A single histidine, the only one in the chain, sits in a loop beside the largely hydrophobic helices of our site. It belongs to a CBS domain-containing protein from Gemmatimonadota, which we approach with a helical minibinder of 93 residues. Every structure and effect here comes from computation, and none from experiment.

Here is the target: MKVADLMKTDLAVVNEDISLKDAIIQLADARVRGVPVVDRRGRLVGVLSASDVVQATAEQSSTGERGEVFEEMPVRDLMSTPPQTIGPDEDVRRAAQQMLTLDVHRLFVVSTDELLGVISQSDLVRAVAKGSL

And here is the starting binder: SLKKKFEETYKLMLKVFPSKEAAEKVFKIYKAQYQGSTEEELKEQRKILKEEIDESEDREARNIAVNLLKQVRKNLIEVRERIEALKYGKKNQ

Folding the sequences together gives this model.
Amino acid sequence: MKVADLMKTDLAVVNEDISLKDAIIQLADARVRGVPVVDRRGRLVGVLSASDVVQATAEQSSTGERGEVFEEMPVRDLMSTPPQTIGPDEDVRRAAQQMLTLDVHRLFVVSTDELLGVISQSDLVRAVAKGSL
Amino acid sequence: SLKKKFEETYKLMLKVFPSKEAAEKVFKIYKAQYQGSTEEELKEQRKILKEEIDESEDREARNIAVNLLKQVRKNLIEVRERIEALKYGKKNQ
């Protein structure tokens, strides 16, 4: 079974150049722990997580008390890098092993720098529960 | 305490986030890693994976389940530590 067989393809995506303010709206609306970040060519360059934003809020209060930084700061200045990836034609067993080795709960599915989807630990466990693997 | 840090963080989020709704949604996602419902989900995943390992006739499916089980066990330790930290803060009130 290939990663492409289990991956989710309906992704909320943000551009690295948009403001953190705008990215927070997208993160909130998508209801995910993190959104993939792409460059102007659509290449995956990072991940912006709820934890990243919450930590930045606390740090901003320590050095400044104004929300203006979130309006001016581009996502690339806060995002986590590098994003952890896997190919769509890789075996799902490899995805499970890579999540364990890298200590991550999901991998972004990328082919020739193009973001195709996401596969998560929960997706793999549900496939096991259904006997689909 | 972790509870005090949560309250302070949430108040700051309300000031700097684009809206109260966005702050509430993001904080809920952030806080979920400290909630018992996350632990219960991981326990259910552990049960599923243990049953597959015991019952599987397919070596490939068994190997996937073993690797996932290792990750779920690690996640459970982390979540329990976070929940204990939150409960410890509540006891100090």

Each variant is built on the best design so far, the parent sequence, and compared with it. Mutated positions are always the binder's, and the residues they touch are the target's.

## Variant 1

We begin in helix 4, with N to T at position 67 and L to K at position 68. Both original residues touch the target's A96, and the leucine also reaches L124 and V125.

The variant is predicted to associate far less readily than the parent. No reliable pose emerges. Burying a charge in a hydrophobic patch is the likely cost, though the threonine may contribute.

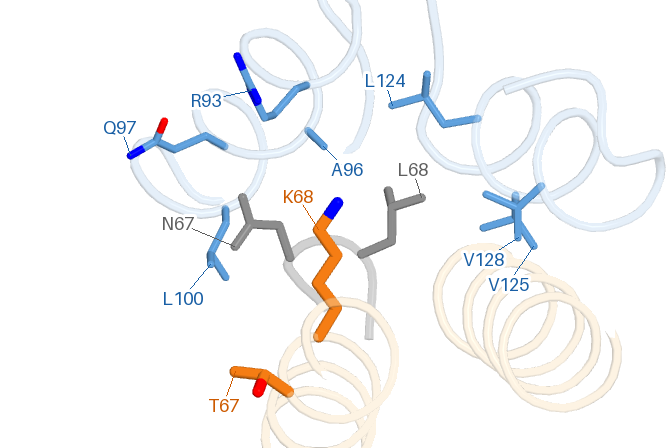
L to K at 68 and N to T at 67, laid onto the parent's pose near target A96, L124 and V125, with old side chains gray, new ones orange and target residues blue. Dashes in these pictures mark polar contacts in a single prediction; the text goes by what most predictions agree on, which may be fewer bonds.

## Variant 2

Next come V to L at position 16 and P to G at position 18. The valine, in helix 1, rests on T57 and F70; the loop proline lies against K21, I24 and I25.

These mutations decrease predicted affinity, and the pose is uncertain. Glycine may leave the loop too flexible, but we cannot separate the two changes here.

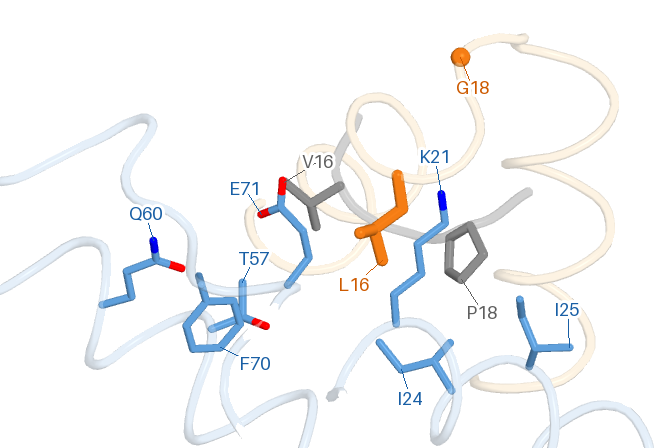
V to L at 16 and P to G at 18, with target I24, I25, T57 and F70.

## Variant 3

Now take L to M at position 49, in helix 3, and N to S at position 67. The leucine covers V125 and V128, and the asparagine meets A96.

With both in place, the modelled binder underperforms its parent and has no dependable pose. Flexible methionine and short serine could each pack less well.

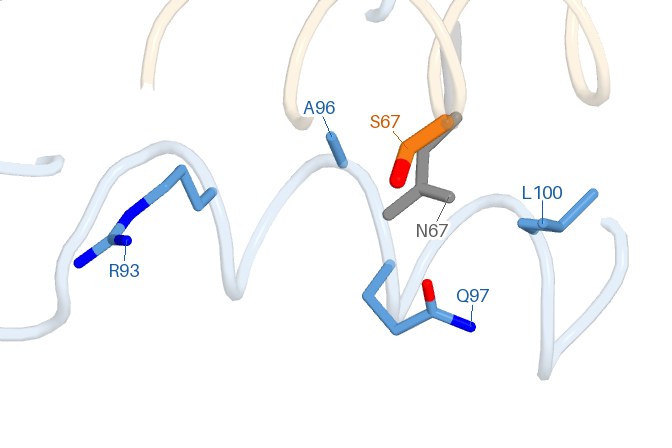
N to S at 67, with target A96 and L100.

## Variant 4

This variant pairs M to L at position 13 with R to I at position 46. The methionine, in helix 1, touches V54; the arginine has no lasting target contact.

In this model, the pair leaves the binder far worse at binding. Without a trustworthy pose, contacts cannot tell us why.

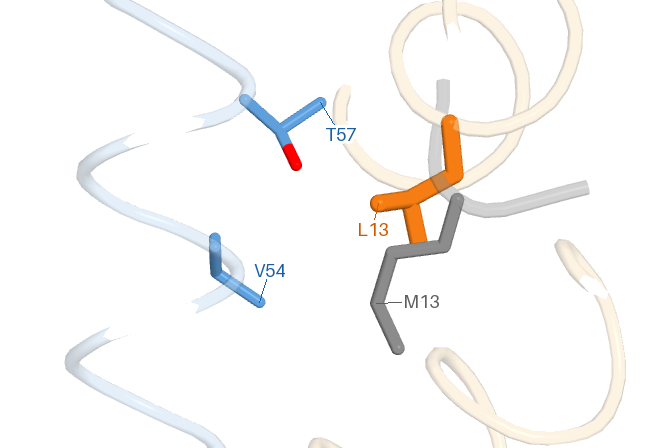
M to L at 13, with target V54 and T57.

## Variant 5

Consider Q to K at position 45 and Q to N at position 71. The first glutamine hydrogen-bonds to Q121 and S122 and touches V125; the second lies against L100 and Q121.

The binder's predicted grip tightens. Lysine keeps both hydrogen bonds and adds packing on S122, while asparagine hydrogen-bonds to Q121 and contacts M99 and L100. The shorter amide may fit this polar spot better, but either mutation could be responsible. We carry both forward.

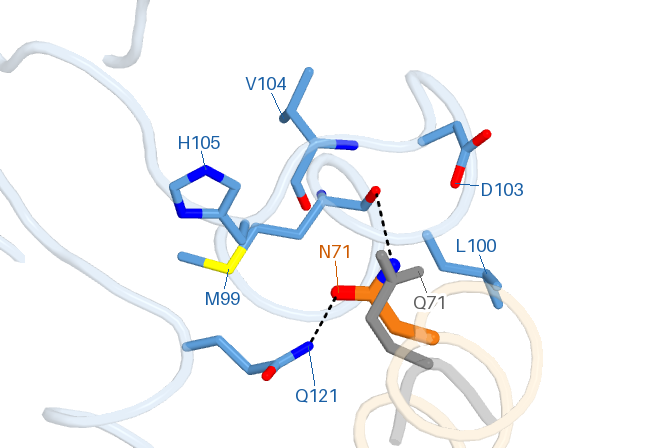
Q to N at 71, with target M99, L100 and Q121.

## Variant 6

We return to V to L at position 16, this time alone. The valine touches T57 and F70.

The variant is expected to associate about as readily as the parent, which we keep. Leucine retains T57 and loses F70. That tolerance points toward the glycine as the trouble in variant 2, although the parent has since changed.

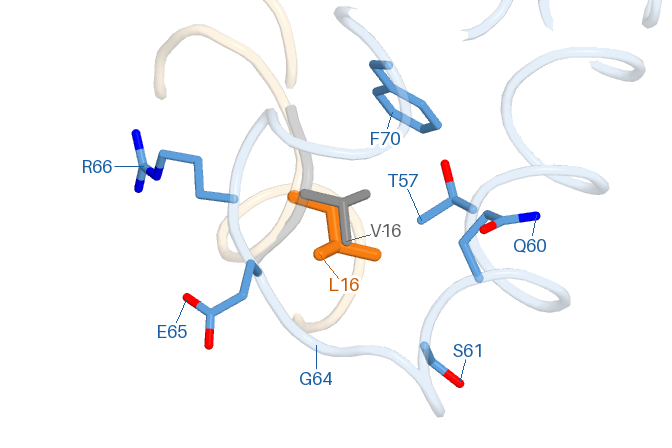
V to L at 16, with target T57 and F70.

## Variant 7

Here we have V to L at position 26, in helix 2, and E to D at position 52. The valine sits against A28 and A50, and the glutamate against V128.

The changes lower predicted affinity. Leucine now meets L27, A50 and V53, aspartate keeps V128, and the binder's L68 loses V125. Extra bulk at 26 may nudge the binder out of register, or aspartate may weaken helix 3.

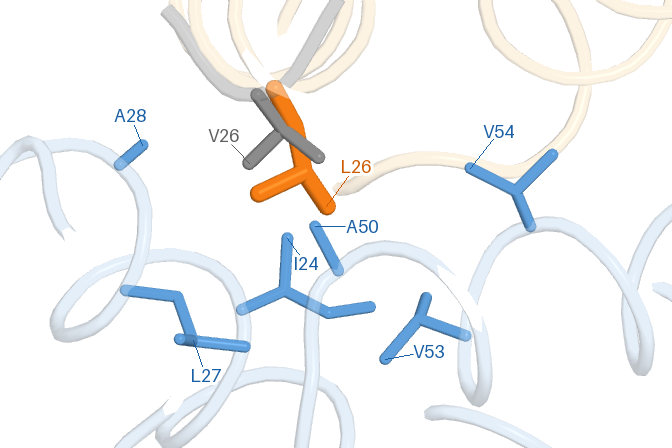
V to L at 26, with target L27, A28, A50 and V53.

## Variant 8

Next are L to P at position 12 and L to A at position 49. These leucines contact S61 and V125, respectively.

The modelled binder falls far short of its parent, with no convincing pose. Both are plausible culprits: proline disrupts helical hydrogen bonding, and alanine removes hydrophobic surface.

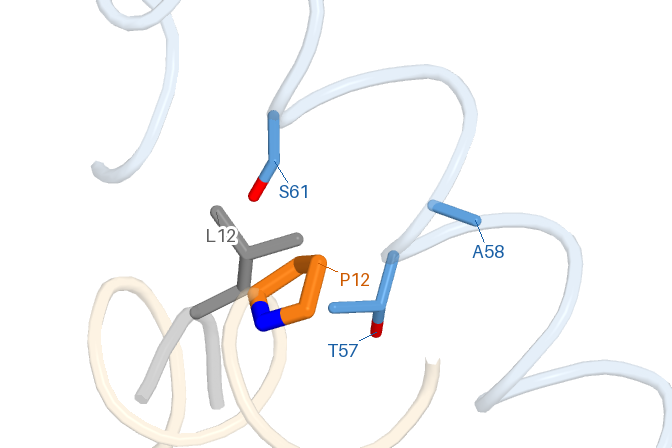
L to P at 12, with target T57, A58 and S61.

## Variant 9

Now a single mutation, N to E at position 67, where the asparagine touches A96.

In this model, binding is essentially no better or worse, so the parent stays. Glutamate keeps A96 and adds Q97. Presumably this position is exposed enough to accommodate a charge.

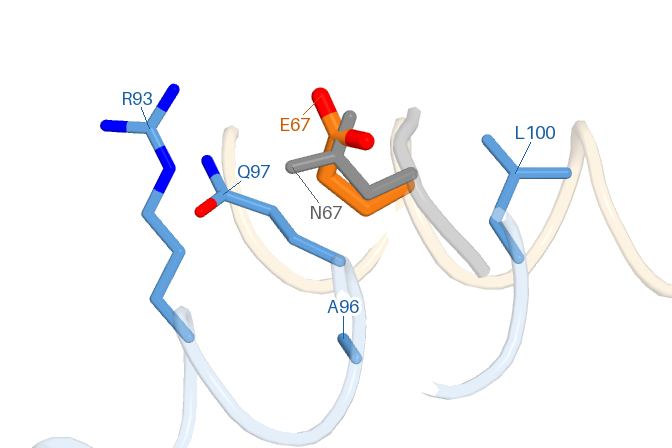
N to E at 67, with target A96 and Q97.

## Variant 10

In helix 2, we have Y to E at position 30. The tyrosine lies across S51 and V54.

The computed grip loosens. Glutamate keeps both neighbours and even hydrogen-bonds to S51, but the binder's V16 loses T57 and its P18 loses I24 and I25. One hydrogen bond apparently does not repay placing a charge beside valine and disturbing other packing.

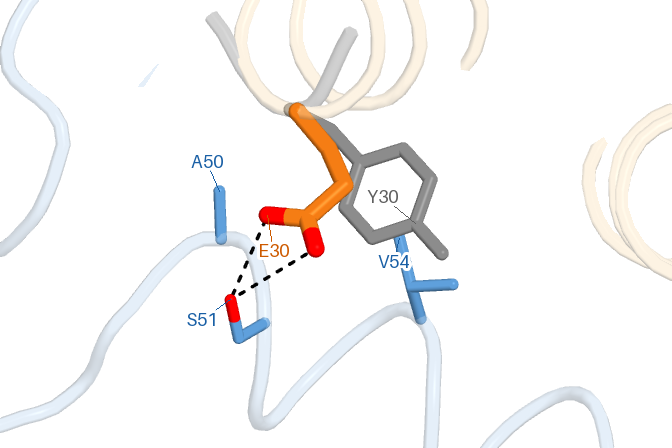
Y to E at 30, with target S51 and V54.

## Variant 11

Back in helix 4, N to T at position 67 accompanies L to E at position 68. Both old residues touch A96, and the leucine also meets L124 and V125.

Association is predicted to be far poorer, and no pose is credible. Either charge seems unwelcome at 68, though both variants also carry the threonine.

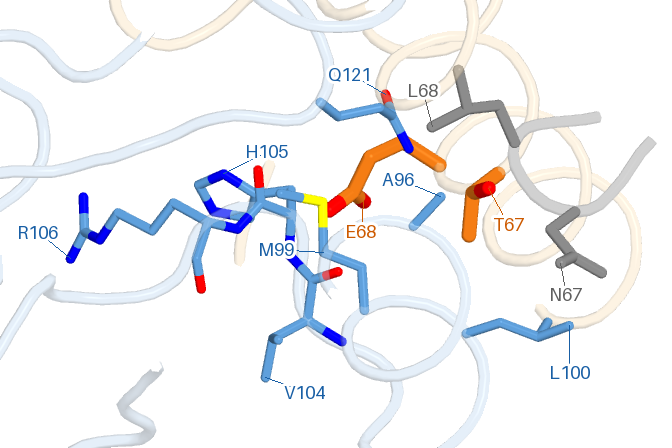
L to E at 68 and N to T at 67, laid onto the parent's pose, with target A96, M99 and L100.

## Variant 12

Take L to F at position 49 and E to Q at position 60. The leucine rests on V125, and the glutamate sits near a like charge, D91.

Together they sharply decrease predicted affinity, leaving the pose unresolved. Removing a repulsion ought to help, so suspicion falls on the bulky ring, without proof.

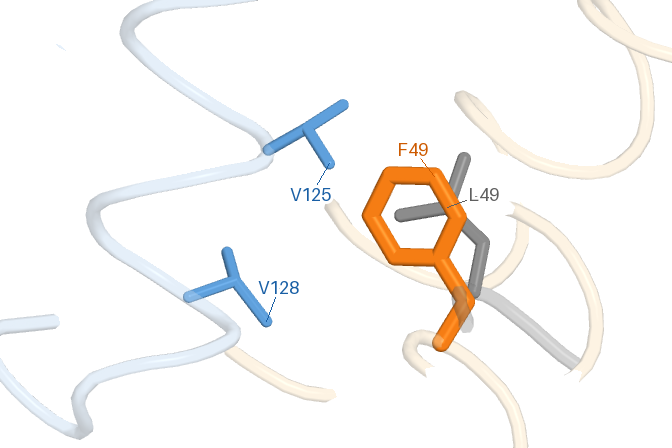
L to F at 49, with target V125 and V128.

## Variant 13

We revisit M to L at position 13, now by itself. In this parent, methionine touches V54 and T57.

The binder is predicted to underperform the parent. Leucine keeps only T57, and the binder's P18 comes away from K21, I24 and I25. Methionine's longer, unbranched chain probably suits this pose better.

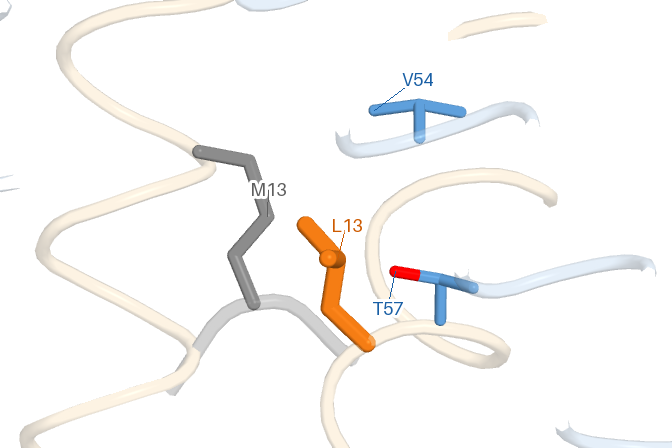
M to L at 13, with target V54 and T57.

## Variant 14

Next is I to A at position 64, in helix 4, where isoleucine leans on R93.

In this model, the mutation leaves the binder better at binding. Alanine still touches R93; the binder's N67 gains Q97 and L100 and its L49 regains V128, although its L68 loses V125. A small, helix-friendly residue may let the helix settle closer. This becomes the parent.

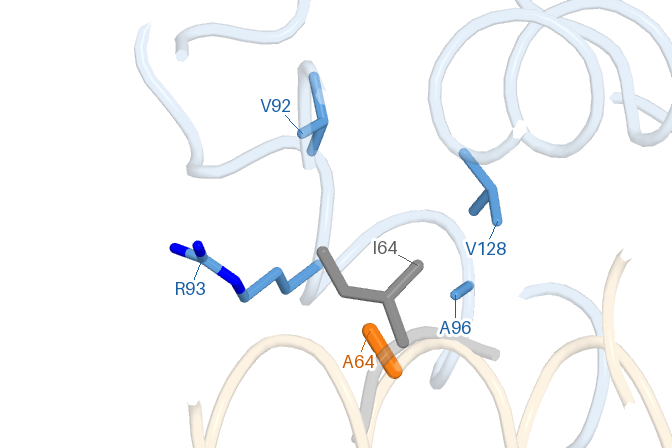
I to A at 64, with target R93 and A96.

## Variant 15

Now come K to L at position 45 and D to Q at position 58. Lysine hydrogen-bonds to Q121 and S122, and the loop aspartate forms a salt bridge with R93.

The predicted grip is greatly loosened, and no pose holds up. Leucine cannot make those hydrogen bonds, nor glutamine that salt bridge; either loss could matter.

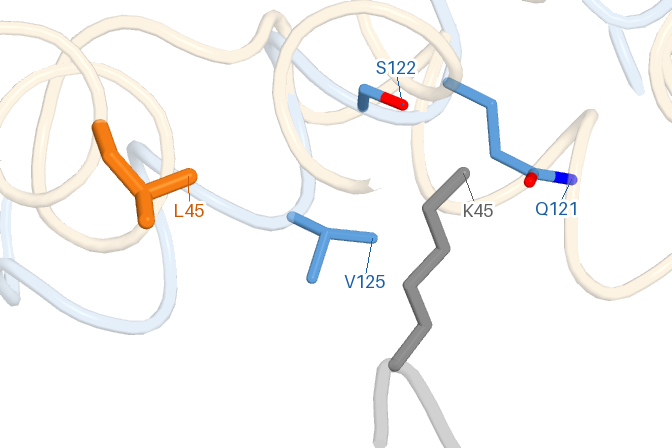
K to L at 45, laid onto the parent's pose, with target Q121, S122 and V125.

## Variant 16

This variant combines I to W at position 48 with L to R at position 68. Isoleucine contacts V125 and A129; leucine contacts A96 and L124.

It is expected to associate far less readily, and its placement is uncertain. Again a charge at 68 accompanies a large loss, now without the threonine, though tryptophan could also crowd the interface.

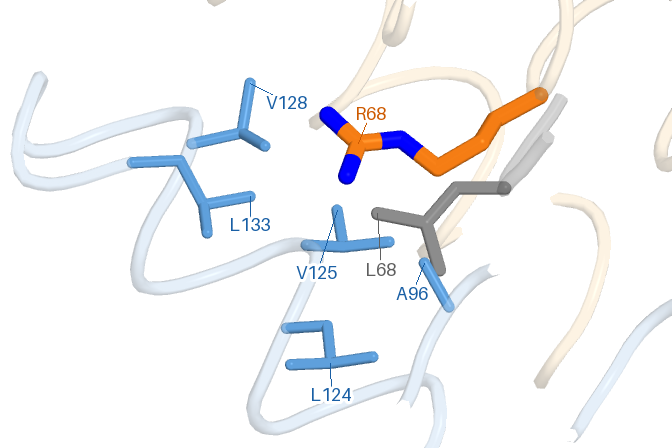
L to R at 68, laid onto the parent's pose, with target A96, L124 and V128.

## Variant 17

Consider Y to L at position 30 and K to R at position 45. Tyrosine covers S51 and V54, while lysine hydrogen-bonds to Q121 and S122 and touches V125.

The pair increases predicted affinity, and the pose shifts. Leucine now meets L27; arginine keeps the Q121 hydrogen bond and lies along S122 and V125. The binder's K5 picks up V54, Q55 and A58, while its M13 leaves V54. The gain may come from this rearrangement, so neither mutation gets sole credit. Both are carried forward.

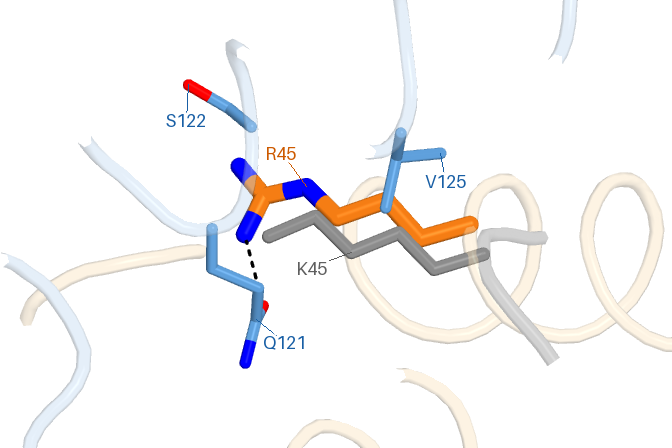
K to R at 45, with target Q121, S122 and V125.

## Variant 18

Here are E to L at position 52 and N to K at position 71. Glutamate touches V128; asparagine hydrogen-bonds to Q121 and the backbone of M99 and V104.

The modelled binder performs far below its parent, with no reliable pose. Lysine is probably too long for that network, though the leucine may share the blame.

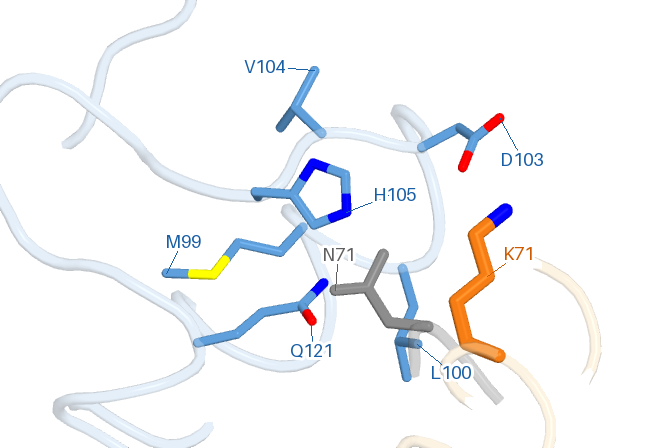
N to K at 71, with target M99, V104 and Q121.

## Variant 19

Now take S to H at position 37 and N to D at position 71. The loop serine has no regular target partner; the asparagine bonds to M99, V104 and Q121.

In this model, binding is far worse and the pose unclear. Aspartate matches asparagine's shape but cannot donate hydrogen bonds to backbone carbonyls, a likely explanation, though the histidine is not excluded.

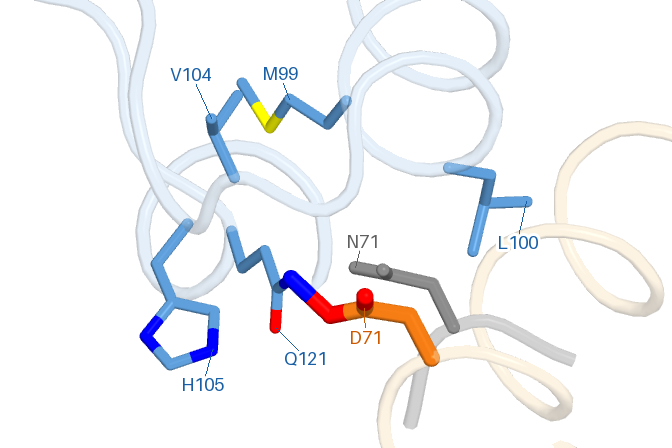
N to D at 71, with target M99, V104 and Q121.

## What the target wants

The best design is variant 17, predicted to bind far better than the start, with a confidently modelled interface. It carries L30, R45, A64 and N71.

Here is its sequence: SLKKKFEETYKLMLKVFPSKEAAEKVFKILKAQYQGSTEEELKERRKILKEEIDESEDREARNAAVNLLKNVRKNLIEVRERIEALKYGKKNQ

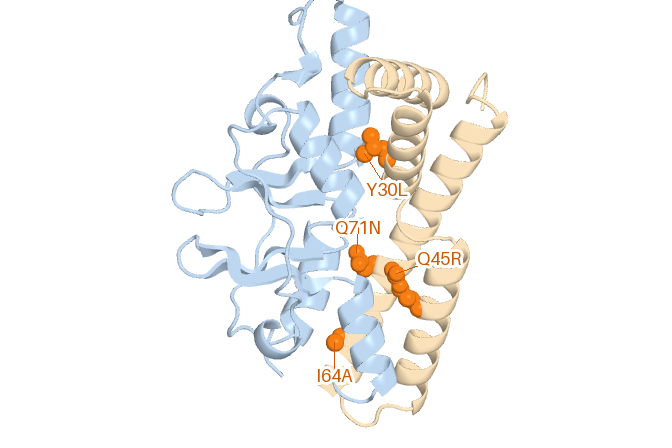
The final complex, with the target pale blue, the binder pale orange and side chains that differ from the start as orange spheres.

The predictions favor moderately sized aliphatic residues at binder positions 48, 49 and 68, against the target's A96, L124, V125, V128 and A129. Beside them, they favor a long hydrogen-bond donor at 45 for Q121, a small residue at 64 facing R93, and asparagine at 71 for Q121 and the nearby backbone. Our opening histidine, H105, hydrogen-bonds to the binder's N75 and E78.

Across the site, they favor methionine at 13 and a hydrophobic residue at 30, which end up on the target's I24 and L27. Positions 16 and 67 show some latitude.

They disfavor glutamate at 30 and, more tentatively because these came in pairs, charges at 68 or 71, aromatic bulk at 48 or 49, leucine at 45, proline at 12 and glycine at 18.